Mutations in a minibinder against an HTH cro/C1-type domain-containing protein

The target is a protein containing a cro/C1-type helix-turn-helix (HTH) domain. The site considered here spans several of its helices and their adjoining loops, and mixes hydrophobic and charged side chains.

Target sequence: MSKLYERVREARSFTKLTQEALAGELGVTRSAVAQWEMAEGTAPSVENLIGLAKRSGMAFEYLATGRGERTFGPPVSAIAEEPAQYRRLDDQQRVLLSRFDTLAPRQRSGLLDLLLAETKTRRRR

Starting binder, 66 residues: MTKKEKIREILATMRLSADDPYLFNELAPIIAEKLSKMSDEEVEKIWQKAKKMLKEYAKKFLEEEQ

The two are predicted to dock like this:
Amino acid sequence: MSKLYERVREARSFTKLTQEALAGELGVTRSAVAQWEMAEGTAPSVENLIGLAKRSGMAFEYLATGRGERTFGPPVSAIAEEPAQYRRLDDQQRVLLSRFDTLAPRQRSGLLDLLLAETKTRRRR
Amino acid sequence: MTKKEKIREILATMRLSADDPYLFNELAPIIAEKLSKMSDEEVEKIWQKAKKMLKEYAKKFLEEEQ
Repeated sequence: MSKLYERVREARSFTKLTQEALAGELGVTRSAVAQWEMAEGTAPSVENLIGLAKRSGMAFEYLATGRGERTFGPPVSAIAEEPAQYRRLDDQQRVLLSRFDTLAPRQRSGLLDLLLAETKTRRRR
Repeated sequence: MTKKEKIREILATMRLSADDPYLFNELAPIIAEKLSKMSDEEVEKIWQKAKKMLKEYAKKFLEEEQ
């Protein structure tokens, strides 16, 4: 099983950022990042591990523990910014409707209420 | 933080806690669009909740590392 400092270095390599650039994005000093990447250096805080996982796209469980898959795909920010211009919205809507339609109606309404802060209104047919 | 940055944080938290993160990847652009249409206040509330949940989630993995 890899060591934490090795996984931190790997995560930074996914970002293609220098230690200085990564430190700037995380709001820490470059020397802090250098310490995180040393075997006997200071470990990152929980907040810094979260930030590194988000920025690198590395799965947090893997980064924090060395277990599980290394990634589930590109960073969420990159996925969320591939909307209508680079993806067919119809295809995404079809996937959503197909999976959404297999849920019980109460589950569908609850999911939308949770995520969208909406209450389902009565529909006329 | 901007509303857009808060939305990214919310999405990151959802994927971390998702039973099926690959399914989440397919839904993420739609969820992001829906969040962008909410008020700043509503997004702020969701973001605060997501921040708290993410810290609790991360602590569990750090304890297992011990």

All structures and binding outcomes below are predictions, with no affinity measurements behind them. Each step mutates the best binder so far, called the template, and is compared with it.

Step 1. The mutations are L to I at position 16 (helix 1), I to Y at position 30 (helix 2) and E to W at position 42 (helix 3). The starting binder has no reliable placement, so its contacts are unknown. Predicted binding is improved, and this design becomes the template. I16 packs against target K54 and F60, and W42 against target P105, R106 and S109. Y30 lies on target A84, Q85, Y86, L89 and L97 and hydrogen-bonds to the Q85 backbone. Together, these separate nonpolar contacts probably settle the binder in place.

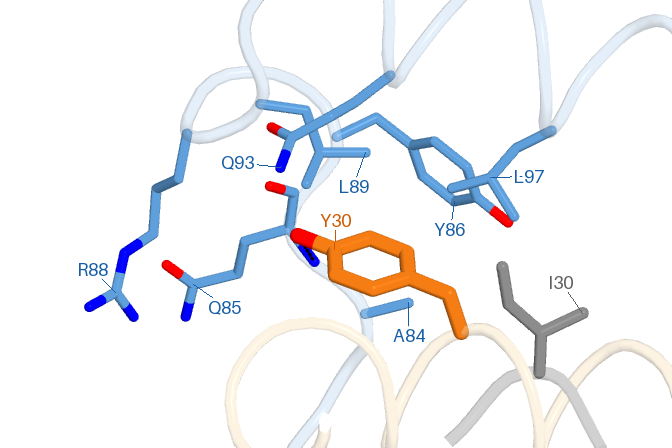
I to Y at position 30 near target A84, Q85, Y86, L89 and L97, with the old side chain gray, the new one orange and the target blue. These views use one predicted model apiece and draw its polar contacts as dashes; the text follows the consensus of the predictions, so the two can differ.

Step 2. This step changes R to Y at position 15, N to D at position 25 and K to S at position 34. R15 and N25 hydrogen-bond to the target backbone at P74 and F72, respectively. K34, in helix 2, hydrogen-bonds to target Y86 and the L97 backbone, packs against F100 and forms a salt bridge with D101. The predicted effect is strongly negative, and the template stays. No dependable pose remains, plausibly because several hydrogen-bond donors are removed or altered at once.

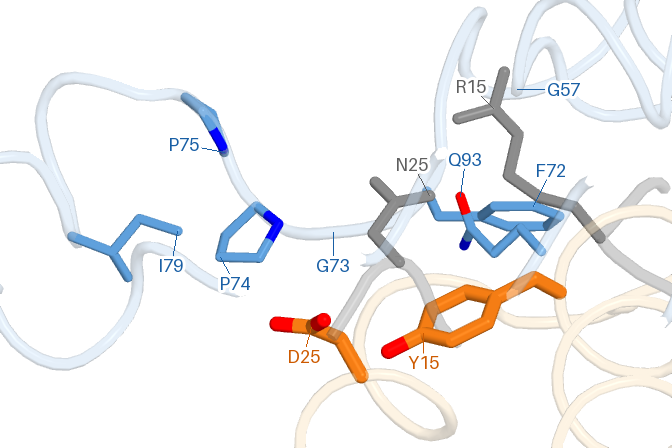
R to Y at position 15 and N to D at position 25, with target F72, G73, P74, P75 and I79.

Step 3. The changes are R to H at position 8, K to E at position 34 and F to W at position 61. R8 pairs with target E81, K34 pairs with target D101, and F61 rests on target F60, E61 and T65. The set is predicted to impair binding and is dropped. The binder's placement becomes uncertain. Repulsion between E34 and target D101 is a likely contributor, though it is not tested alone.

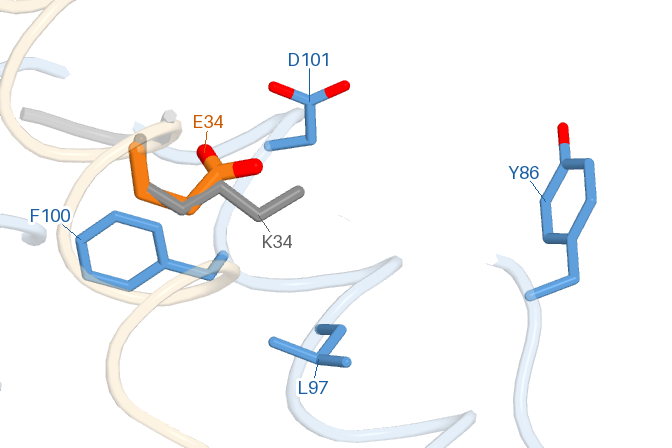
K to E at position 34, with target Y86, L97, F100 and D101.

Step 4. The mutations are P to M at position 29 and W to N at position 42. P29 contacts target I79 and E82, while W42 covers target P105, R106 and S109. Predicted binding is reduced, so neither is kept. No settled pose emerges. Asparagine lacks the broad face of tryptophan, and losing the proline may alter the shape of helix 2.

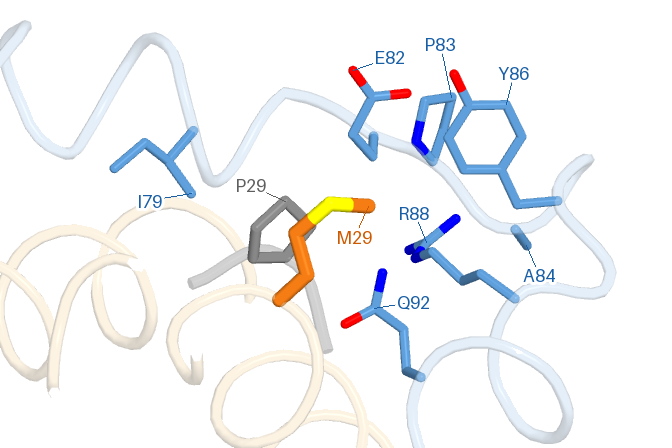
P to M at position 29, with target I79, E82, P83 and A84.

Step 5. This step makes E to T at position 26 and M to Y at position 53. E26 has no lasting contact, and M53 leans on target L116. Predicted binding is essentially unchanged, and the template is retained. T26 only grazes target R87, R88 and L89, and Y53 still meets L116, so the ring seems to add little to what methionine provides.

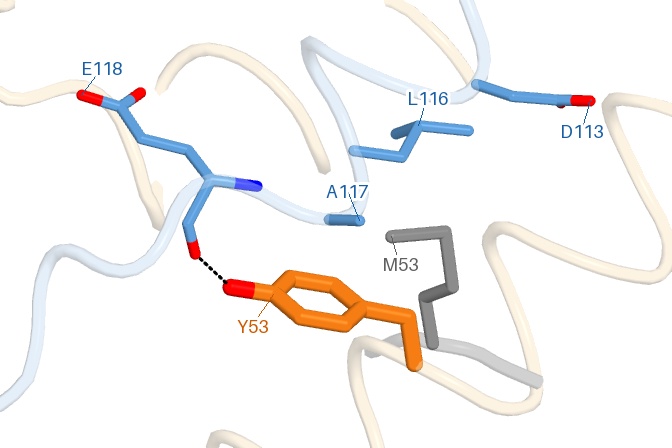
M to Y at position 53, with target D113, L116, A117 and E118.

Step 6. The mutations are R to E at position 8, S to T at position 17 and Y to W at position 57. R8 touches target S77 and pairs with E81, S17 brushes target L115, L116 and T119, and Y57 contacts target K120. The combination is predicted to boost binding and is carried forward. T17 packs against target T119 and makes a backbone hydrogen bond to it, while W57, in helix 3, reaches target F60, K120 and R123. These gains may outweigh placing E8 near the like charge of target E81.

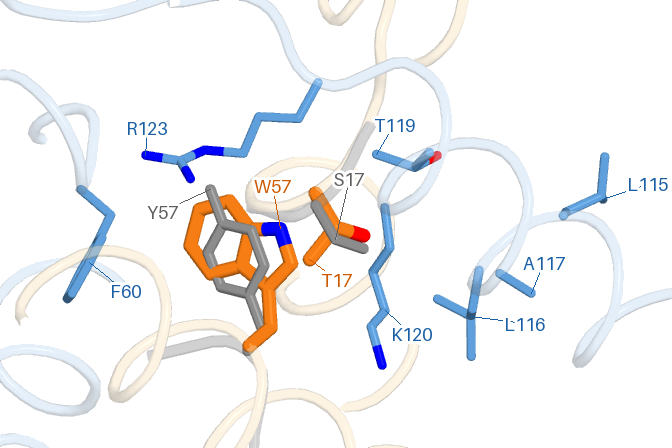
Y to W at position 57 and S to T at position 17, with target F60, T119, K120 and R123.

Step 7. E to T at position 26 and M to Y at position 53 are applied to the new template, where E26 has no stable partner and M53 contacts target L116 and K120. The predicted effect is about neutral, and the pair is not adopted. T26 skims target R87, L89 and Q93, and Y53 trades K120 for L112. Gains and losses elsewhere appear to cancel.

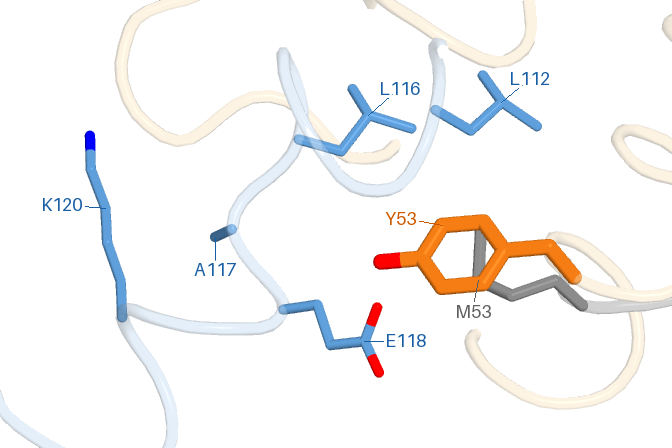
M to Y at position 53, with target L112, L116 and K120.

Step 8. The changes are E to R at position 8, K to F at position 34 and L to Y at position 54. E8 sits by target S77 and E81, K34 engages target L97, F100 and D101, and binder L54 packs against target I50. They are predicted to diminish binding sharply and are discarded. The pose is no longer reliable. An earlier template tolerates R8, so the lost lysine charge or the bulkier Y54 is the likelier cause.

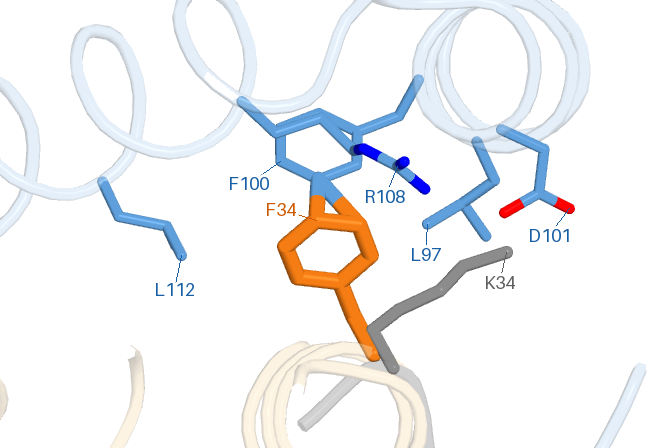
K to F at position 34, with target L97, F100 and D101.

Step 9. This step changes E to D at position 9 and D to K at position 19. E9, in helix 1, forms a salt bridge with target K54, and D19, in a loop, forms one with target R122. The predicted effect is positive, and both enter the template. D9 keeps its bridge and also packs against K54, perhaps because the shorter acid fits more closely. K19 has no persistent partner, so the contacts reveal no benefit from it.

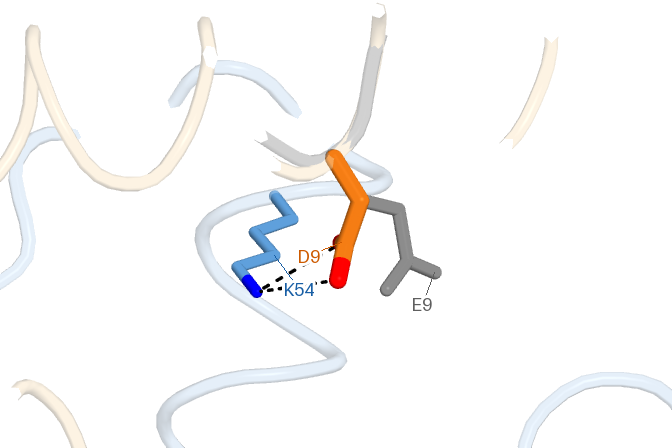
E to D at position 9, with target K54.

Step 10. The mutations, both in helix 2, are F to I at position 24 and E to T at position 26. F24 lightly touches target V76, and E26 target R87. The pair is predicted to improve binding and gives the new template. I24 makes no sustained contact, and T26 just reaches target L89. The benefit may be indirect, since binder M14, L35 and W42 gain packing against target L115, L112 and R106, respectively.

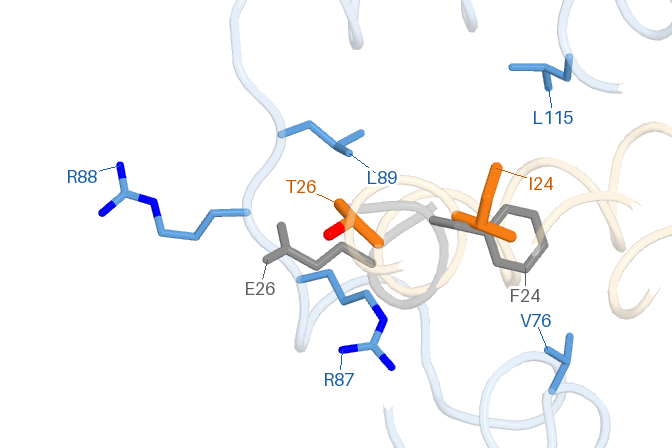
E to T at position 26 and F to I at position 24, with target V76, R87 and L89.

Step 11. The changes are T to I at position 13, I to L at position 16 and E to L at position 65. T13 contacts target L116, I16 contacts target K54 and F60, and E65 touches target T65 and pairs with R67. Predicted binding is greatly reduced, and the template stands. I13 only brushes target K54 and L116, L16 loses F60, and L65 keeps T65 but cannot form the salt bridge. These losses probably add up.

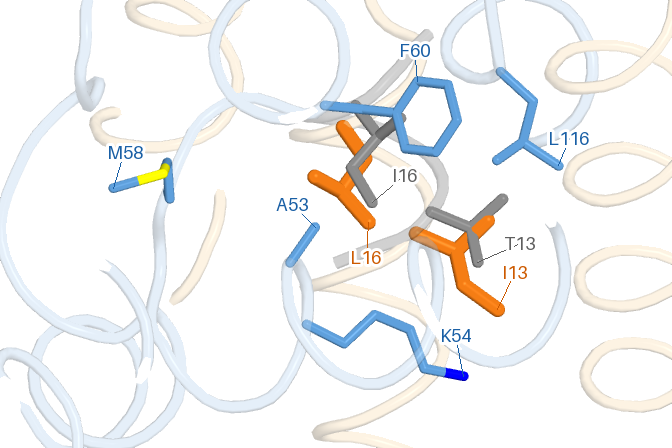
I to L at position 16 and T to I at position 13, with target K54, F60 and L116.

Step 12. This step makes I to L at position 16 and E to L at position 65, whose template residues contact target K54 and F60, and target T65 and R67, respectively. The predicted effect is negative, and neither is retained. L16 packs against target A53 and K54 but misses F60, and the bridge to R67 is gone. The drop is smaller than in step 11, suggesting that I13 carries a cost there.

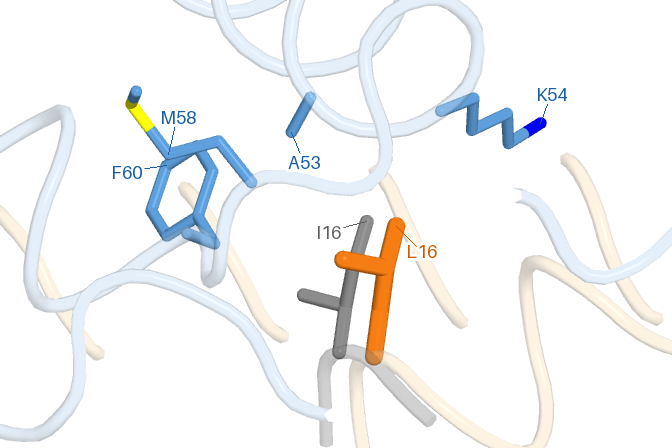
I to L at position 16, with target A53, K54 and F60.

Step 13. Helix 2 receives A to S at position 28, A to L at position 32 and K to I at position 34. A28 grazes target V76, I79 and A80, A32 grazes A80, and K34 engages target L97, F100 and D101. The set is predicted to impair binding severely and is dropped. S28 hardly reaches target I79, L32 packs against A80, and I34 holds no contact. Losing the lysine's interactions probably matters, although the larger L32 may also displace the binder.

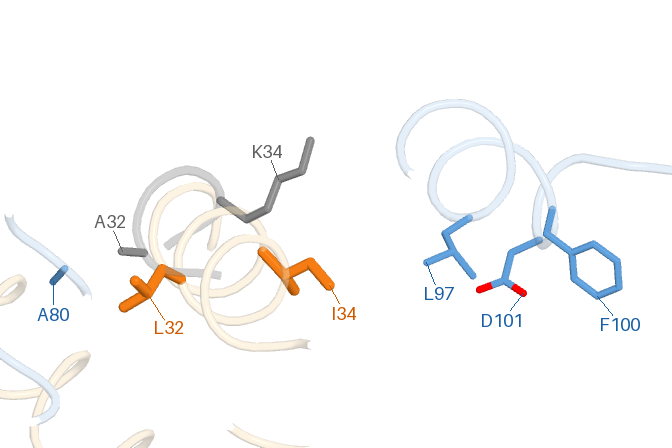
K to I at position 34 and A to L at position 32, with target A80, L97, F100 and D101.

Step 14. The mutations are T to I at position 13, where threonine meets target L116, and I to L at position 16, where isoleucine meets target K54 and F60. Predicted binding is reduced, leaving the template in place. Both new residues pack against K54, giving up L116 and F60. The decline is milder than in step 11, consistent with a useful salt bridge from binder E65.

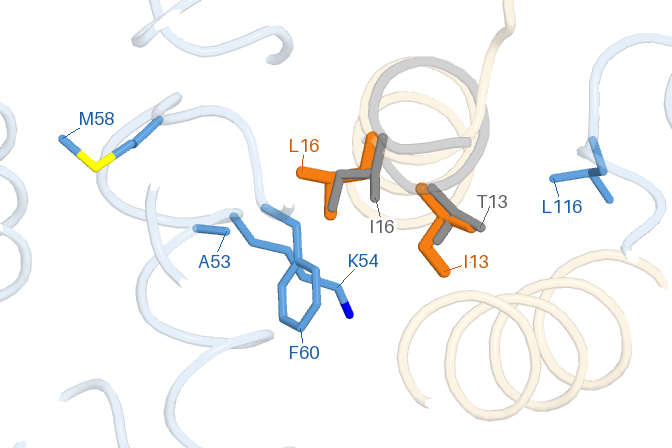
I to L at position 16 and T to I at position 13, with target A53, K54, F60 and L116.

Step 15. This step changes A to E at position 12 and Y to K at position 30. A12 contacts target K54, and Y30 covers target A84, L89 and L97. The pair is predicted to diminish binding and is not kept. E12 adds packing on target P75 and V76 and a hydrogen bond to the V76 backbone, but K30 retains only L97. A flexible, charged chain probably covers this hydrophobic patch less well than a ring.

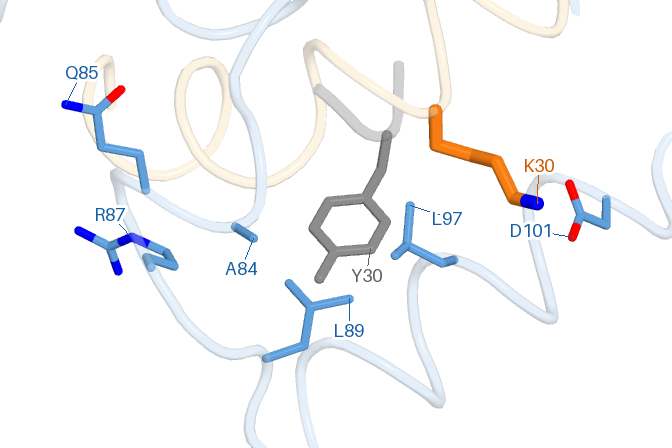
Y to K at position 30, with target A84, L89 and L97.

Step 16. The mutations are T to I at position 13, I to L at position 16 and L to I at position 54. T13 touches target L116, I16 touches target K54 and F60, and binder L54 touches target I50. Predicted binding is roughly unchanged, so the template stays. I13 contacts target K54, L16 contacts A53 and K54, and I54 remains on I50. Comparison with step 14 suggests that I54 offsets the other mutations, but its contacts do not show how.

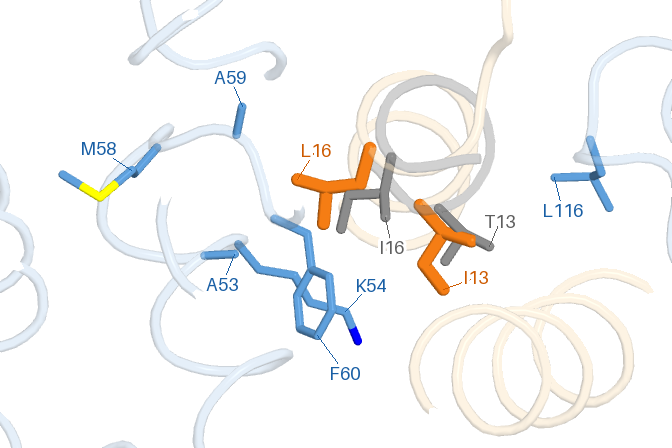
I to L at position 16 and T to I at position 13, with target A53, K54, F60 and L116.

Step 17. The changes are M to F at position 38 and F to N at position 61. M38, in a loop, packs against target P105 and R108, and F61, in helix 3, against target F60 and E61. The predicted effect is large and negative, and both are discarded. F38 merely brushes target L111, and N61 loses its hold. The rigid ring may fit poorly where methionine bends, while asparagine offers little nonpolar surface.

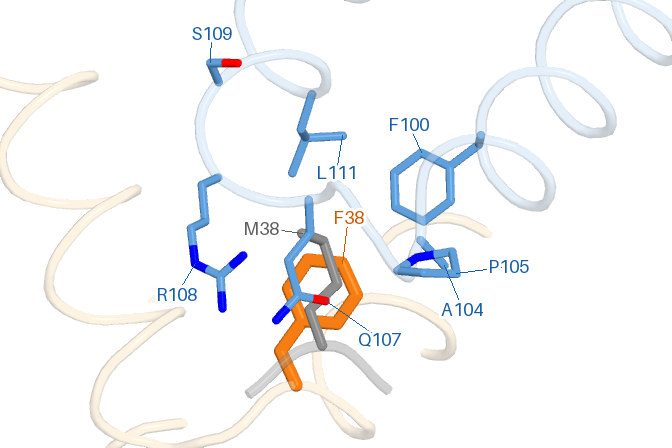
M to F at position 38, with target P105, R108 and L111.

Step 18. This step makes R to Q at position 15 and K to Y at position 34. R15 hydrogen-bonds to the target P74 backbone and lies on V76, and K34 engages target L97, F100 and D101. Predicted binding is markedly reduced, and the template is kept. Q15 barely reaches target F72, while Y34 packs against target F100 and R108 without the salt bridge or backbone hydrogen bond. Ring packing apparently cannot make up for the polar contacts lost at the two positions.

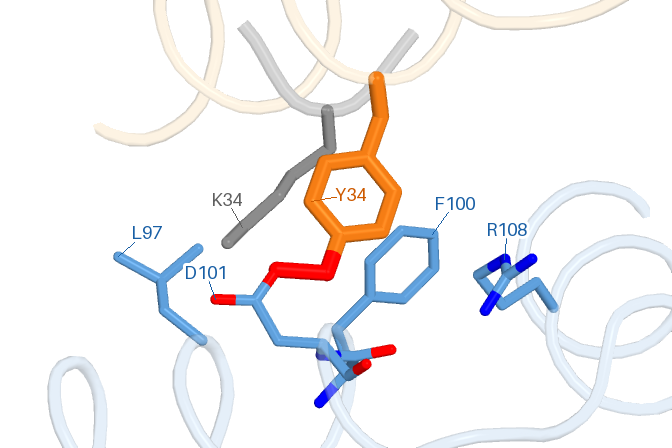
K to Y at position 34, with target L97, F100, D101 and R108.

The best design overall comes from step 10 and carries the mutations of steps 1, 6, 9 and 10. Its modelled interface is well defined, and its predicted binding is greatly improved over the start.

Final binder: MTKKEKIEDILATMRITAKDPYLINTLAPYIAEKLSKMSDEWVEKIWQKAKKMLKEWAKKFLEEEQ

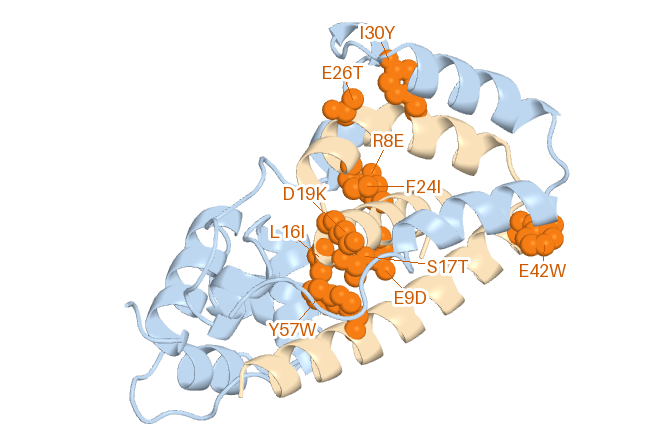
The final complex, with the target pale blue, the binder pale orange and the side chains that differ from the start as orange spheres.

The predictions favor nonpolar packing from all three binder helices, although mutations come in groups and individual roles are inferred. Large rings suit position 30 against target A84, L89 and L97, position 42 against target P105, R106 and S109, and positions 57 and 61 near target F60. Isoleucine at 16 reaches target F60 where leucine does not, and a flexible methionine at 38 fits target P105 and R108. Position 53 appears to accept methionine or tyrosine.

Among polar contacts, the predictions most consistently favor lysine at 34, whose chain packs against target F100 while its charged tip can reach D101 and the L97 backbone. Every design replacing it fares worse. They also favor R15 and N25 as donors to the target's loop backbone, and acids at 9 and 65 facing target K54 and R67. The changes to avoid are an acid or neutral residue at 34, a neutral replacement at 15, and a smaller polar or charged side chain in place of the rings at 30, 42 and 61.